Designing a nanobody against an XRE family transcriptional regulator, one edit at a time

How does a binder hold a surface that is greasy in one spot and charged in the next? That is the problem posed by this site on the XRE family transcriptional regulator from Limnoglobus roseus, a member of a family known for binding DNA. Phe6, Val8, Leu17 and Val19 offer oily patches that reward close, water-excluding contact. Between them sit the acids Asp12, Glu20 and Glu43 and the base Lys13, which cost energy to bury without a suitable partner. Several backbone groups are also open to hydrogen bonds.

The sequence of the target, which may be one domain of the protein, is: MAAEQFRVTFADKLTALRVESGLTPQQLADKTGVPLATIRRLEAGKNKRSPSWGLVVRLAAGVGVPCRVFSVCWEQEEQAGETR

The binder is a nanobody, a single antibody domain that reaches its target mainly through three loops, CDR1, CDR2 and CDR3. Its residues are numbered sequentially along the chain shown. The starting design, and so the first parent, is: QVKLQESGGGLVQPGGSLRLSCASSVPVSLLAVSGWYRQAPGKQRELVAGITINGRTYYADSVKGRFTISRDDAKNTVFLQMNSLTTEDTAVYYCNAVTLLNGEETDYWGQGTQVTVSS

Folding the sequences together gives this model.
Amino acid sequence: MAAEQFRVTFADKLTALRVESGLTPQQLADKTGVPLATIRRLEAGKNKRSPSWGLVVRLAAGVGVPCRVFSVCWEQEEQAGETR
Amino acid sequence: QVKLQESGGGLVQPGGSLRLSCASSVPVSLLAVSGWYRQAPGKQRELVAGITINGRTYYADSVKGRFTISRDDAKNTVFLQMNSLTTEDTAVYYCNAVTLLNGEETDYWGQGTQVTVSS
């Protein structure tokens, strides 16, 4: 990556992992028990708060990755002063 | 493996425009991030523009308002429209894509296409 980093958000990761798993939003909802409206809201990226850890655990299981894959995303409130 | 092939580079006068294309061996709708980097002689490679799977975009300050990144799923291609070019834009432009296969980020790079802005 370049010195200045373009950030992948939680929303971007969720969408990417879902699509790479071959799942529609409805199929992910069915697989995880997370309501479709919640998945759509999360992928839209309009939320100001991080999703609950319990929700992250369900979504991670649904797309077949360890939970830690998502945790890096919301720690990206880092200062503009980094060389990214 | 994702393979990326750039095209659209060339020689153009200051104030001119070029559109770079990056053809992908996989649907561009599957790329978590795709974008364009450039490297001028004697300089480090820098991120110029990026677009995420959800359509969120980034532009380097030096190109804001002049460059536009876009994706065309039907053509399986990522574009960089470059307007109001100056000699400072002369560089090799590389297409980049990031996948999240099994939660692991993997970067893929094209071979590069030369853009030369000269009067």

Every structure and every effect on binding described here is a computer prediction, with no laboratory measurement behind it. Each mutant is compared with the parent, the best design so far, and replaces it only if it ranks higher.

What happens if CDR3 gains a negative charge through G103D? In the parent, Gly103 lightly touches the target's Leu17, Val65 and Val69. The mutant ranks far lower, and the parent stays. The model does not settle on a reliable placement for Asp103, so its contacts cannot be read. A likely reason is that a charged side chain suits these oily neighbours poorly.

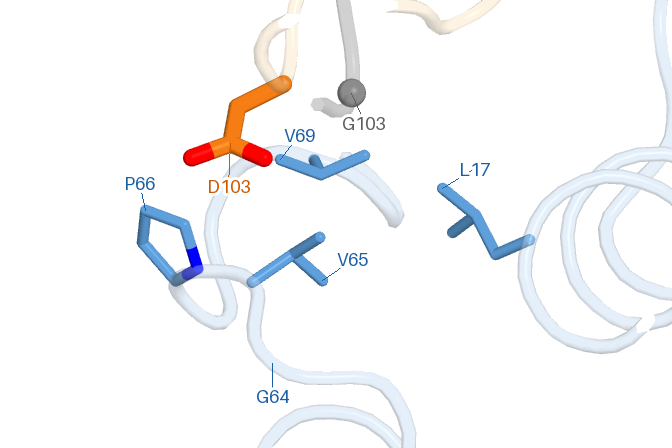
G103D in close-up, with the old side chain in gray, the new one in orange and the target's Leu17, Val65 and Val69 among the residues in blue. Dashes in these pictures mark polar contacts in a single prediction; a bond that most other predictions lack is treated as absent in the text.

Can CDR2 trade a base for an acid and a small residue for a ring, as in R56D+T57Y? The side chain of Arg56 hydrogen-bonds to the backbone of the target's Arg7 and forms a salt bridge with Asp12, while Thr57 only grazes Phe6. This mutant is inferior by the score, so the parent is kept. Neither new residue holds a lasting contact. The binder shifts, bringing Val33, Val98 and Glu105 onto Val8, but Thr52 loses its hydrogen bond to Asp12. Asp56 probably repels Asp12, though the share owed to Tyr57 is unknown.

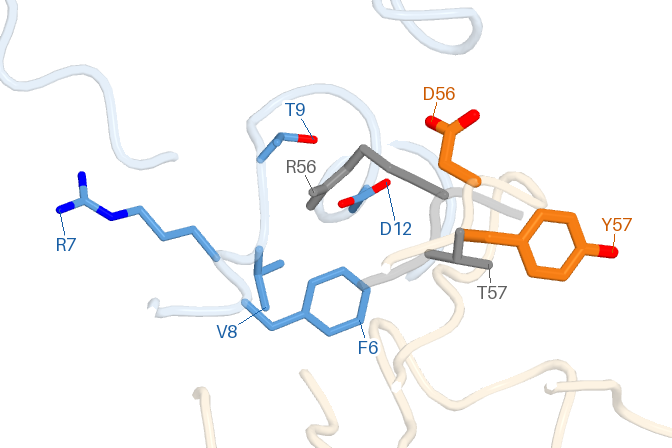
R56D+T57Y in close-up, with the target's Phe6, Arg7 and Asp12 among the residues drawn.

Does more bulk help, with A32W in CDR1 and G103A in CDR3? Ala32 makes slight contact with the target's Ala16, and Gly103 sits lightly by Leu17, Val65 and Val69. The pair is predicted to destabilize the complex, and the parent remains. Yet contacts are gained: Trp32 covers Val8, Lys13, Ala16 and Leu17, Ala103 meets Pro66 and hydrogen-bonds through its backbone to Arg68, and Val33 reaches Val8. Leu100, however, leaves Lys13 and Leu17 for Val69. Perhaps the large Trp32 takes over surface that Leu100 was using.

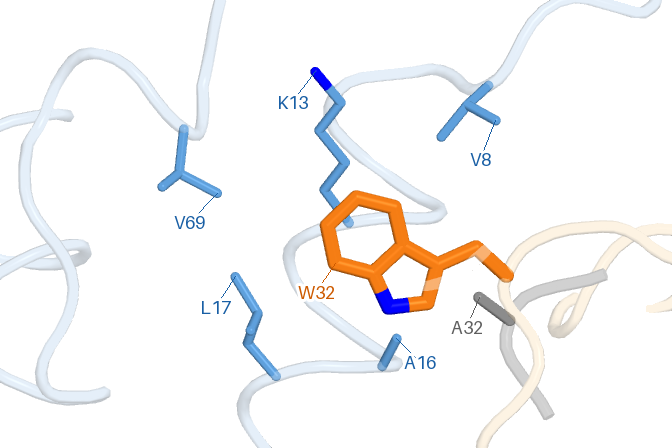
A32W in close-up, with the target's Val8, Lys13, Ala16 and Leu17 among the residues drawn.

What if Tyr58 in CDR2 loses only its hydroxyl while CDR3 gains one, as in Y58F+G103S? Tyr58 lies against the target's Phe6, and Gly103 has its usual light contacts. The mutant ranks lower, leaving the parent in place. Neither new side chain is placed with confidence, so the structure does not explain the result. Since Phe58 keeps the aromatic ring, Ser103 may be the poorer fit, but the pair cannot be separated.

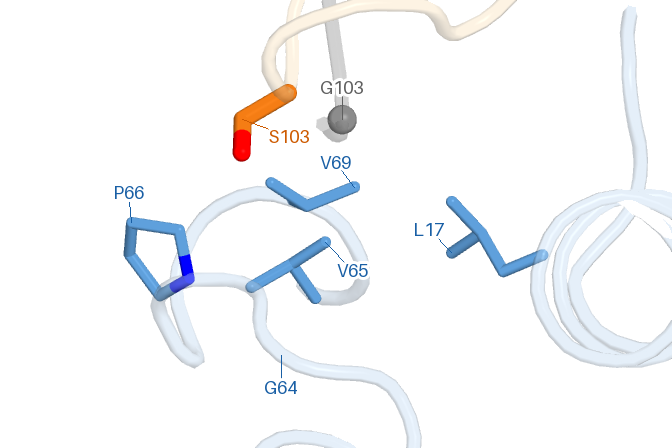
G103S in close-up, with the target's Leu17, Val65 and Val69 among the residues drawn.

Is the ring at position 58 needed at all? Y58N tests this alone, replacing the Tyr58 that rests on Phe6 with a smaller polar residue. By the score, the mutant is neither superior nor inferior to any clear degree, and the parent is retained. Asn58 still touches Phe6. Tyr37, in the framework, now meets Gln5 and hydrogen-bonds through its side chain to the backbone of Phe6, while Val33 reaches Val8. These gains may offset the lost aromatic surface.

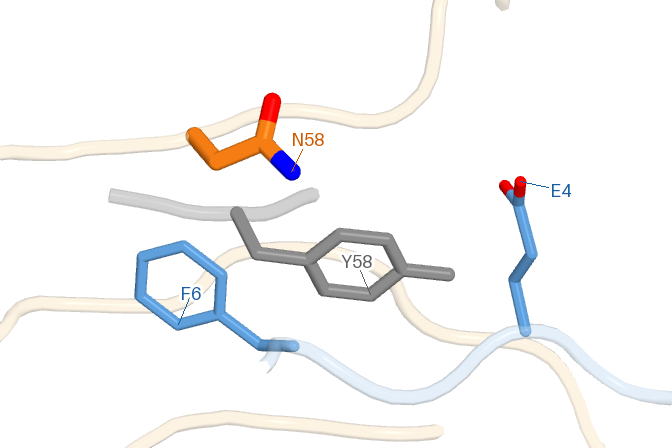
Y58N in close-up, with the target's Glu4 and Phe6 drawn.

Would a longer acid work at position 56, alongside a ring in CDR3, as in R56E+N102F? Arg56 has its hydrogen bond to the backbone of Arg7 and its salt bridge with Asp12, and Asn102 brushes Val65. The mutant ranks below the parent, which carries on. No trustworthy contacts emerge for either new residue. Glu56 would again set like charge near Asp12, a plausible cause, but Phe102 may contribute.

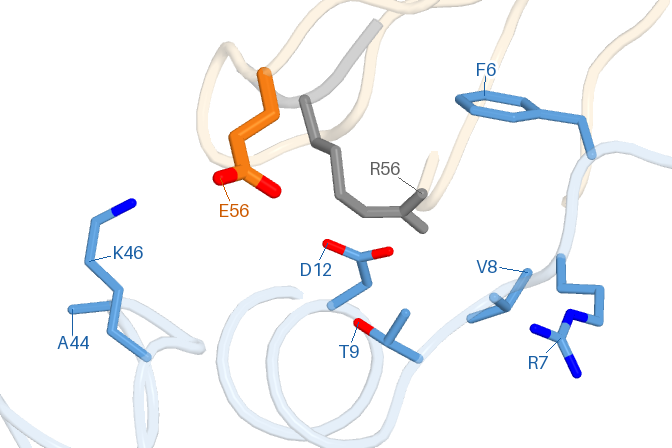
R56E in close-up, with the target's Phe6, Arg7 and Asp12 among the residues drawn.

Can CDR2 take a greasier residue at 52 and a charged one at 57, as in T52I+T57R? Thr52 packs against the target's Phe6 and Asp12 and hydrogen-bonds to Asp12, while Thr57 skims Phe6. The edits are predicted to destabilize the complex strongly, and the parent holds. The model gives no dependable position for either side chain. One likely factor is that the side chain of Ile52 cannot hydrogen-bond to Asp12, though Arg57 could also be at fault.

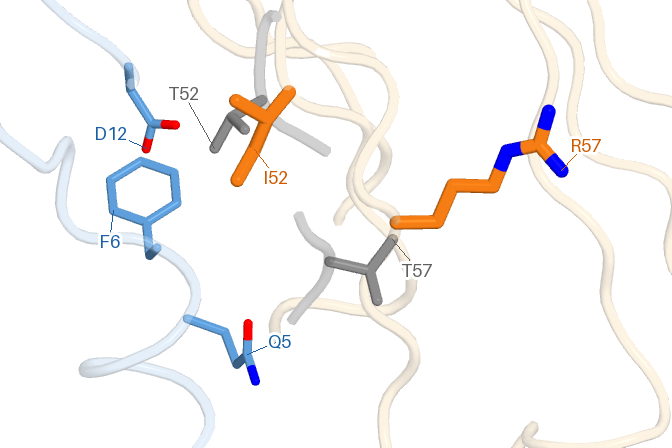
T52I+T57R in close-up, with the target's Gln5, Phe6 and Asp12 drawn.

How much rests on the CDR3 residues near Glu20? T99N+L101N changes two of them: Thr99, which is only loosely in contact with Glu20, and Leu101, whose backbone hydrogen-bonds to it. The score hardly distinguishes the mutant from the parent, which stays. Asn99 makes no lasting contact, and Asn101 merely grazes Glu20. The original contacts here may simply contribute little.

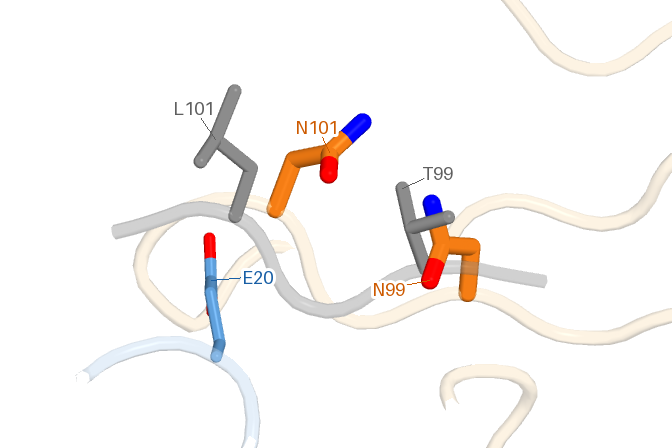
T99N+L101N in close-up, with the target's Glu20 drawn.

What follows from V33G+T52V, which strips a side chain from CDR1 and a hydroxyl from CDR2? Val33 covers part of Phe6, and Thr52 contacts Phe6 and Asp12 and hydrogen-bonds to the latter. The mutant is inferior by the score, and the parent is unchanged. Gly33 has only faint contact with Phe6 and Val8. Val52 still packs on Phe6 and Asp12 but without the hydrogen bond. Asn54 loses its hydrogen bonds to Asp12 and the backbone of Ala11, Arg56 loses the one to the backbone of Arg7, and Ala32 gains Val8. Less greasy surface and less polar pairing together probably explain the drop.

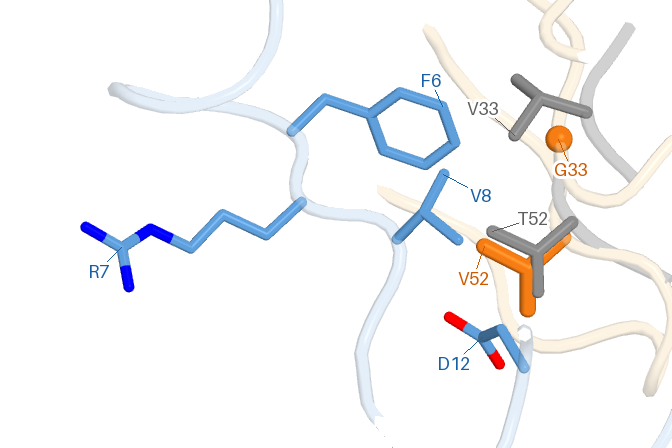
V33G+T52V in close-up, with the target's Phe6, Arg7, Val8 and Asp12 drawn.

Can polar residues replace the ones in G50D+L100T? Gly50, in CDR2, sits just within reach of Phe6. Leu100, in CDR3, packs against Lys13 and Leu17, and its backbone hydrogen-bonds to Glu20. This mutant ranks far below the parent, which is kept. Its own pose is too uncertain to interpret. Thr100 offers less oily surface for Leu17, but Asp50 adds a charge near Phe6, and the two effects cannot be divided.

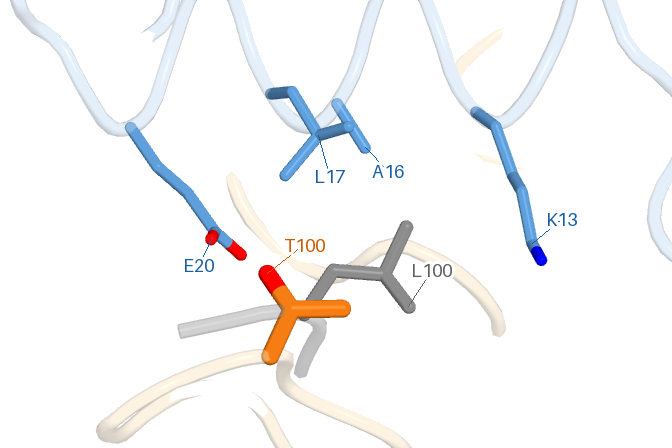
L100T laid onto the earlier design's pose, with the target's Lys13, Ala16, Leu17 and Glu20 drawn.

What does CDR1 gain or lose through L30R+V33I? Leu30 rests on the target's Val19, and Val33 on Phe6. The mutant is superior by the score and becomes the new parent. Arg30 still lies against Val19, while Ile33 covers both Phe6 and Val8. The slightly larger greasy side chain of Ile33 may help, but the pair does not show how much is owed to Arg30.

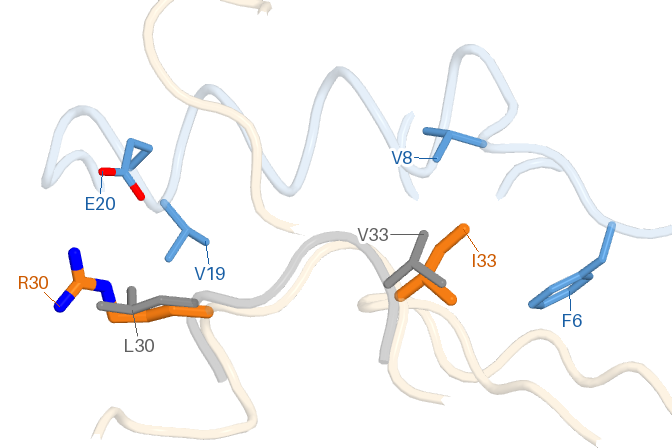
L30R+V33I in close-up, with the target's Phe6, Val8, Val19 and Glu20 drawn.

Is a positive charge at 56 enough, whatever carries it? R56K+N102P keeps the charge but adds a proline in CDR3. In the new parent, Arg56 packs on Phe6 as well as hydrogen-bonding to the backbone of Arg7 and pairing with Asp12, while Asn102 barely meets Val65. The mutant ranks much lower, and the parent stands. Its contacts cannot be read reliably. Lysine has fewer groups for hydrogen bonding than arginine, which may matter, but rigid Pro102 may be equally to blame.

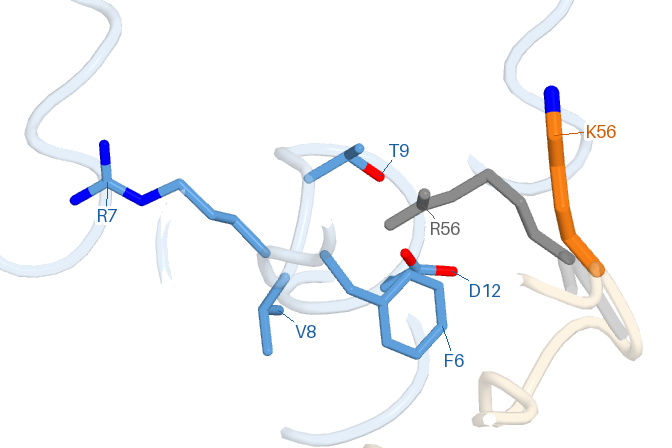
R56K laid onto the earlier design's pose, with the target's Phe6, Arg7 and Asp12 among the residues drawn.

Do two threonines suit CDR3, in G103T+E105T? Gly103 is lightly placed by Leu17, Val65 and Val69, and Glu105 by Val8 and Lys13. The pair is predicted to destabilize the complex markedly, so the parent survives. Thr103 does pack on Val69, but Thr105 finds no stable contact. Losing a negative charge near Lys13 may hurt, as may the added bulk at 103.

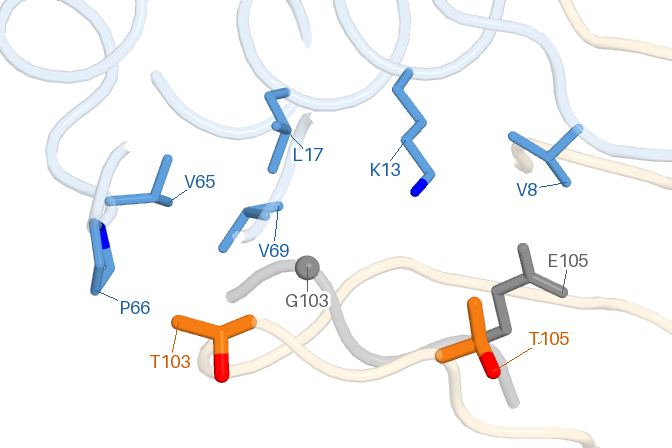
G103T+E105T in close-up, with the target's Val8, Lys13, Leu17 and Val69 among the residues drawn.

What does one methyl group matter at position 52? T52S removes it from a residue that packs on Phe6 and Asp12 and hydrogen-bonds to Asp12. The mutant ranks higher and is the new parent, and as a single edit it earns the credit. Ser52 keeps the hydrogen bond. Ala32 and Val98 now reach Val8, although Leu47 leaves Phe6 and Asn54 gives up its hydrogen bond to Asp12. The smaller residue may let the loops settle better while preserving the key polar group.

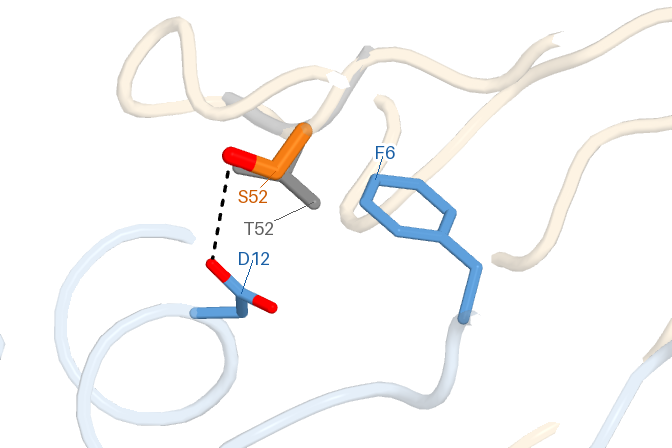
T52S in close-up, with the target's Phe6 and Asp12 drawn.

How does the site respond to an acid in CDR2 and a ring in CDR3, as in Y58E+L101F? Tyr58 packs on Gln5 and Phe6, and Leu101 has only a loose contact with Glu20. These edits are predicted to stabilize the complex, and the mutant becomes the parent. Glu58 still touches Phe6, and Phe101 packs on Glu20. Tyr37 gains Gln5 and a side-chain hydrogen bond to the backbone of Phe6, Leu47 returns to Phe6, and Ala32 leaves Val8. The larger Phe101 probably makes fuller contact than leucine, but neither edit can claim the gain alone.

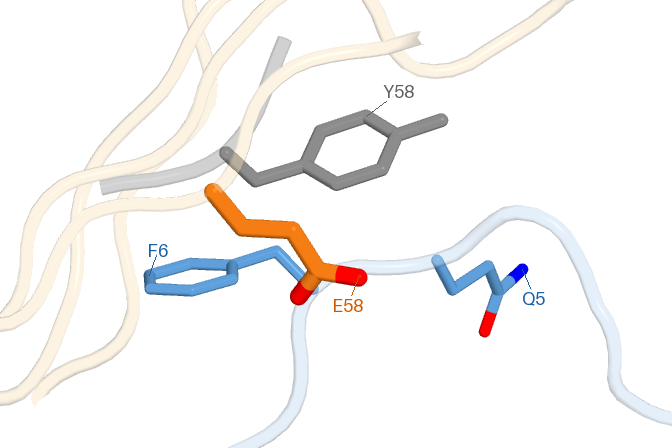
Y58E in close-up, with the target's Gln5 and Phe6 drawn.

What does Asn54 in CDR2 contribute? N54A+F101L removes its polar group and also returns 101 to leucine. The side chain of Asn54 hydrogen-bonds to the backbones of Ala11 and Glu43 and to Thr15, which it also packs against, while Phe101 covers part of Glu20. The mutant is inferior by the score, and the parent stays. Ala54 has only weak contacts with Asp12, Thr15 and Glu43, and Leu101 has none that last. Ser52 gains packing on Asp12 and Ile53 on Val19. Alanine's side chain cannot hydrogen-bond, a likely part of the loss, with Leu101 perhaps adding to it.

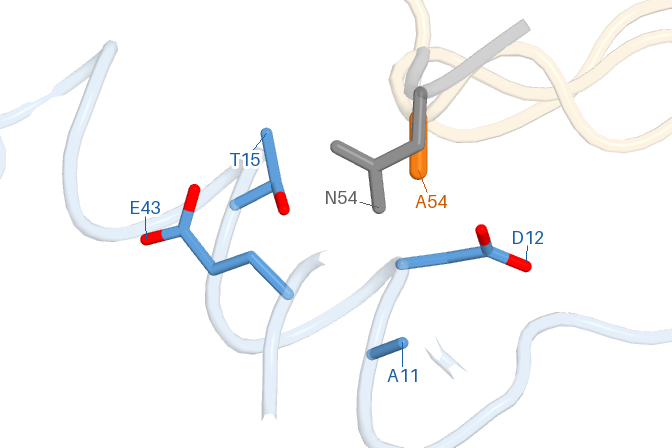
N54A in close-up, with the target's Ala11, Asp12, Thr15 and Glu43 drawn.

Must the greasy residue at 100 be leucine? L100M tests another, replacing a side chain that packs on Lys13, Ala16 and Leu17. The two designs rank about level, so the parent is kept. Met100 holds all three contacts, and Ala32 gains Val8. Both side chains are oily and similar in size, which fits the even result.

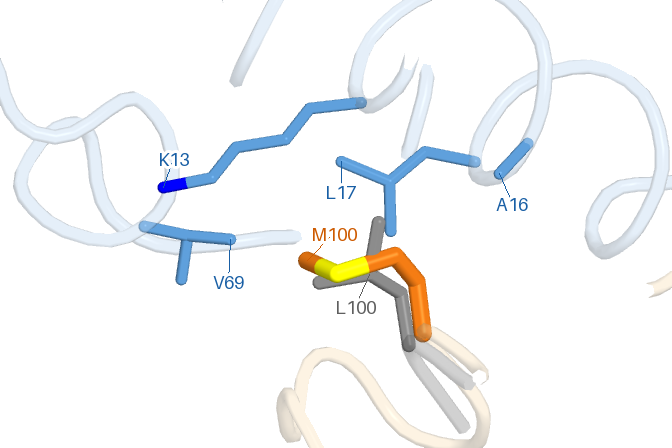
L100M in close-up, with the target's Lys13, Ala16, Leu17 and Val69 drawn.

Finally, what is Arg56 worth on its own? R56S swaps it for a short, neutral residue, putting at stake the packing on Phe6, the hydrogen bond to the backbone of Arg7 and the salt bridge with Asp12. The mutant ranks lower, and the parent remains. Ser56 just grazes Phe6, and Ser52 no longer packs there. Serine is too short and uncharged to replace what arginine does, which probably accounts for the fall.

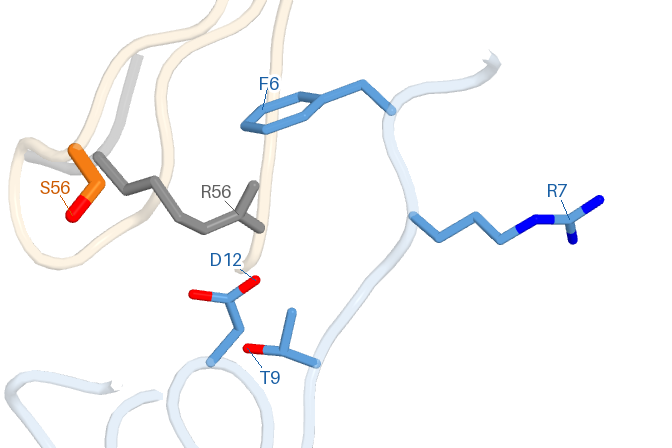
R56S in close-up, with the target's Phe6, Arg7, Thr9 and Asp12 drawn.

The best design is therefore the parent that carries L30R, V33I, T52S, Y58E and L101F, and it ranks far above the starting design. Its sequence is: QVKLQESGGGLVQPGGSLRLSCASSVPVSRLAISGWYRQAPGKQRELVAGISINGRTEYADSVKGRFTISRDDAKNTVFLQMNSLTTEDTAVYYCNAVTLFNGEETDYWGQGTQVTVSS

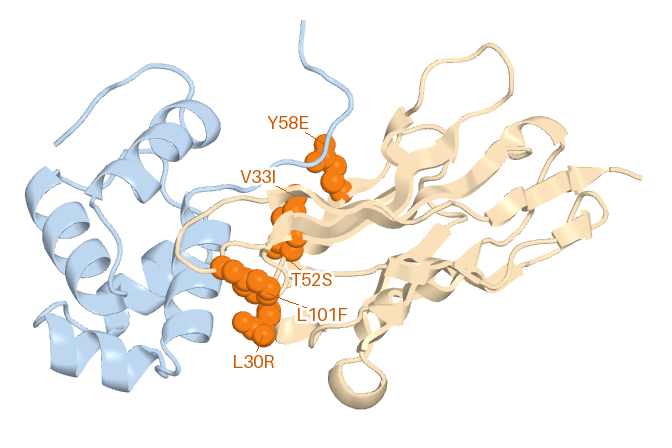
The whole final complex, with the target in pale blue, the binder in pale orange and the side chains that differ from the start as orange spheres.

What, then, does this target want from a binder? The predictions favor an arginine at 56, where it can pair with Asp12, hydrogen-bond to the backbone of Arg7 and cover Phe6. Asp, Glu, Lys and Ser all rank lower there, though only serine is tested alone. Next to it, position 52 favors a small residue with a hydroxyl: serine outranks threonine, while isoleucine and valine appear only in losing pairs. Asn54 seems worth keeping for its hydrogen bonds, with the caution that its replacement is never tested by itself.

The oily patches call for fitted, greasy side chains. Leucine and methionine serve equally at 100, against Lys13, Ala16 and Leu17. Isoleucine at 33 covers Phe6 and Val8, and phenylalanine at 101 lies on Glu20, though both arrive in pairs. So does Arg30, which in the final model forms a salt bridge with Glu20. Position 58 is forgiving: asparagine matches tyrosine, and glutamate belongs to a winning pair.

As for what to avoid, the clearest warning is an acid at 103, and every other replacement of that glycine also sits in a losing pair. Acids near Asp12 look unwise too. More contact is not always better, as the mutant with Trp32 shows. Whether any of these designs truly binds remains unknown until it is tested.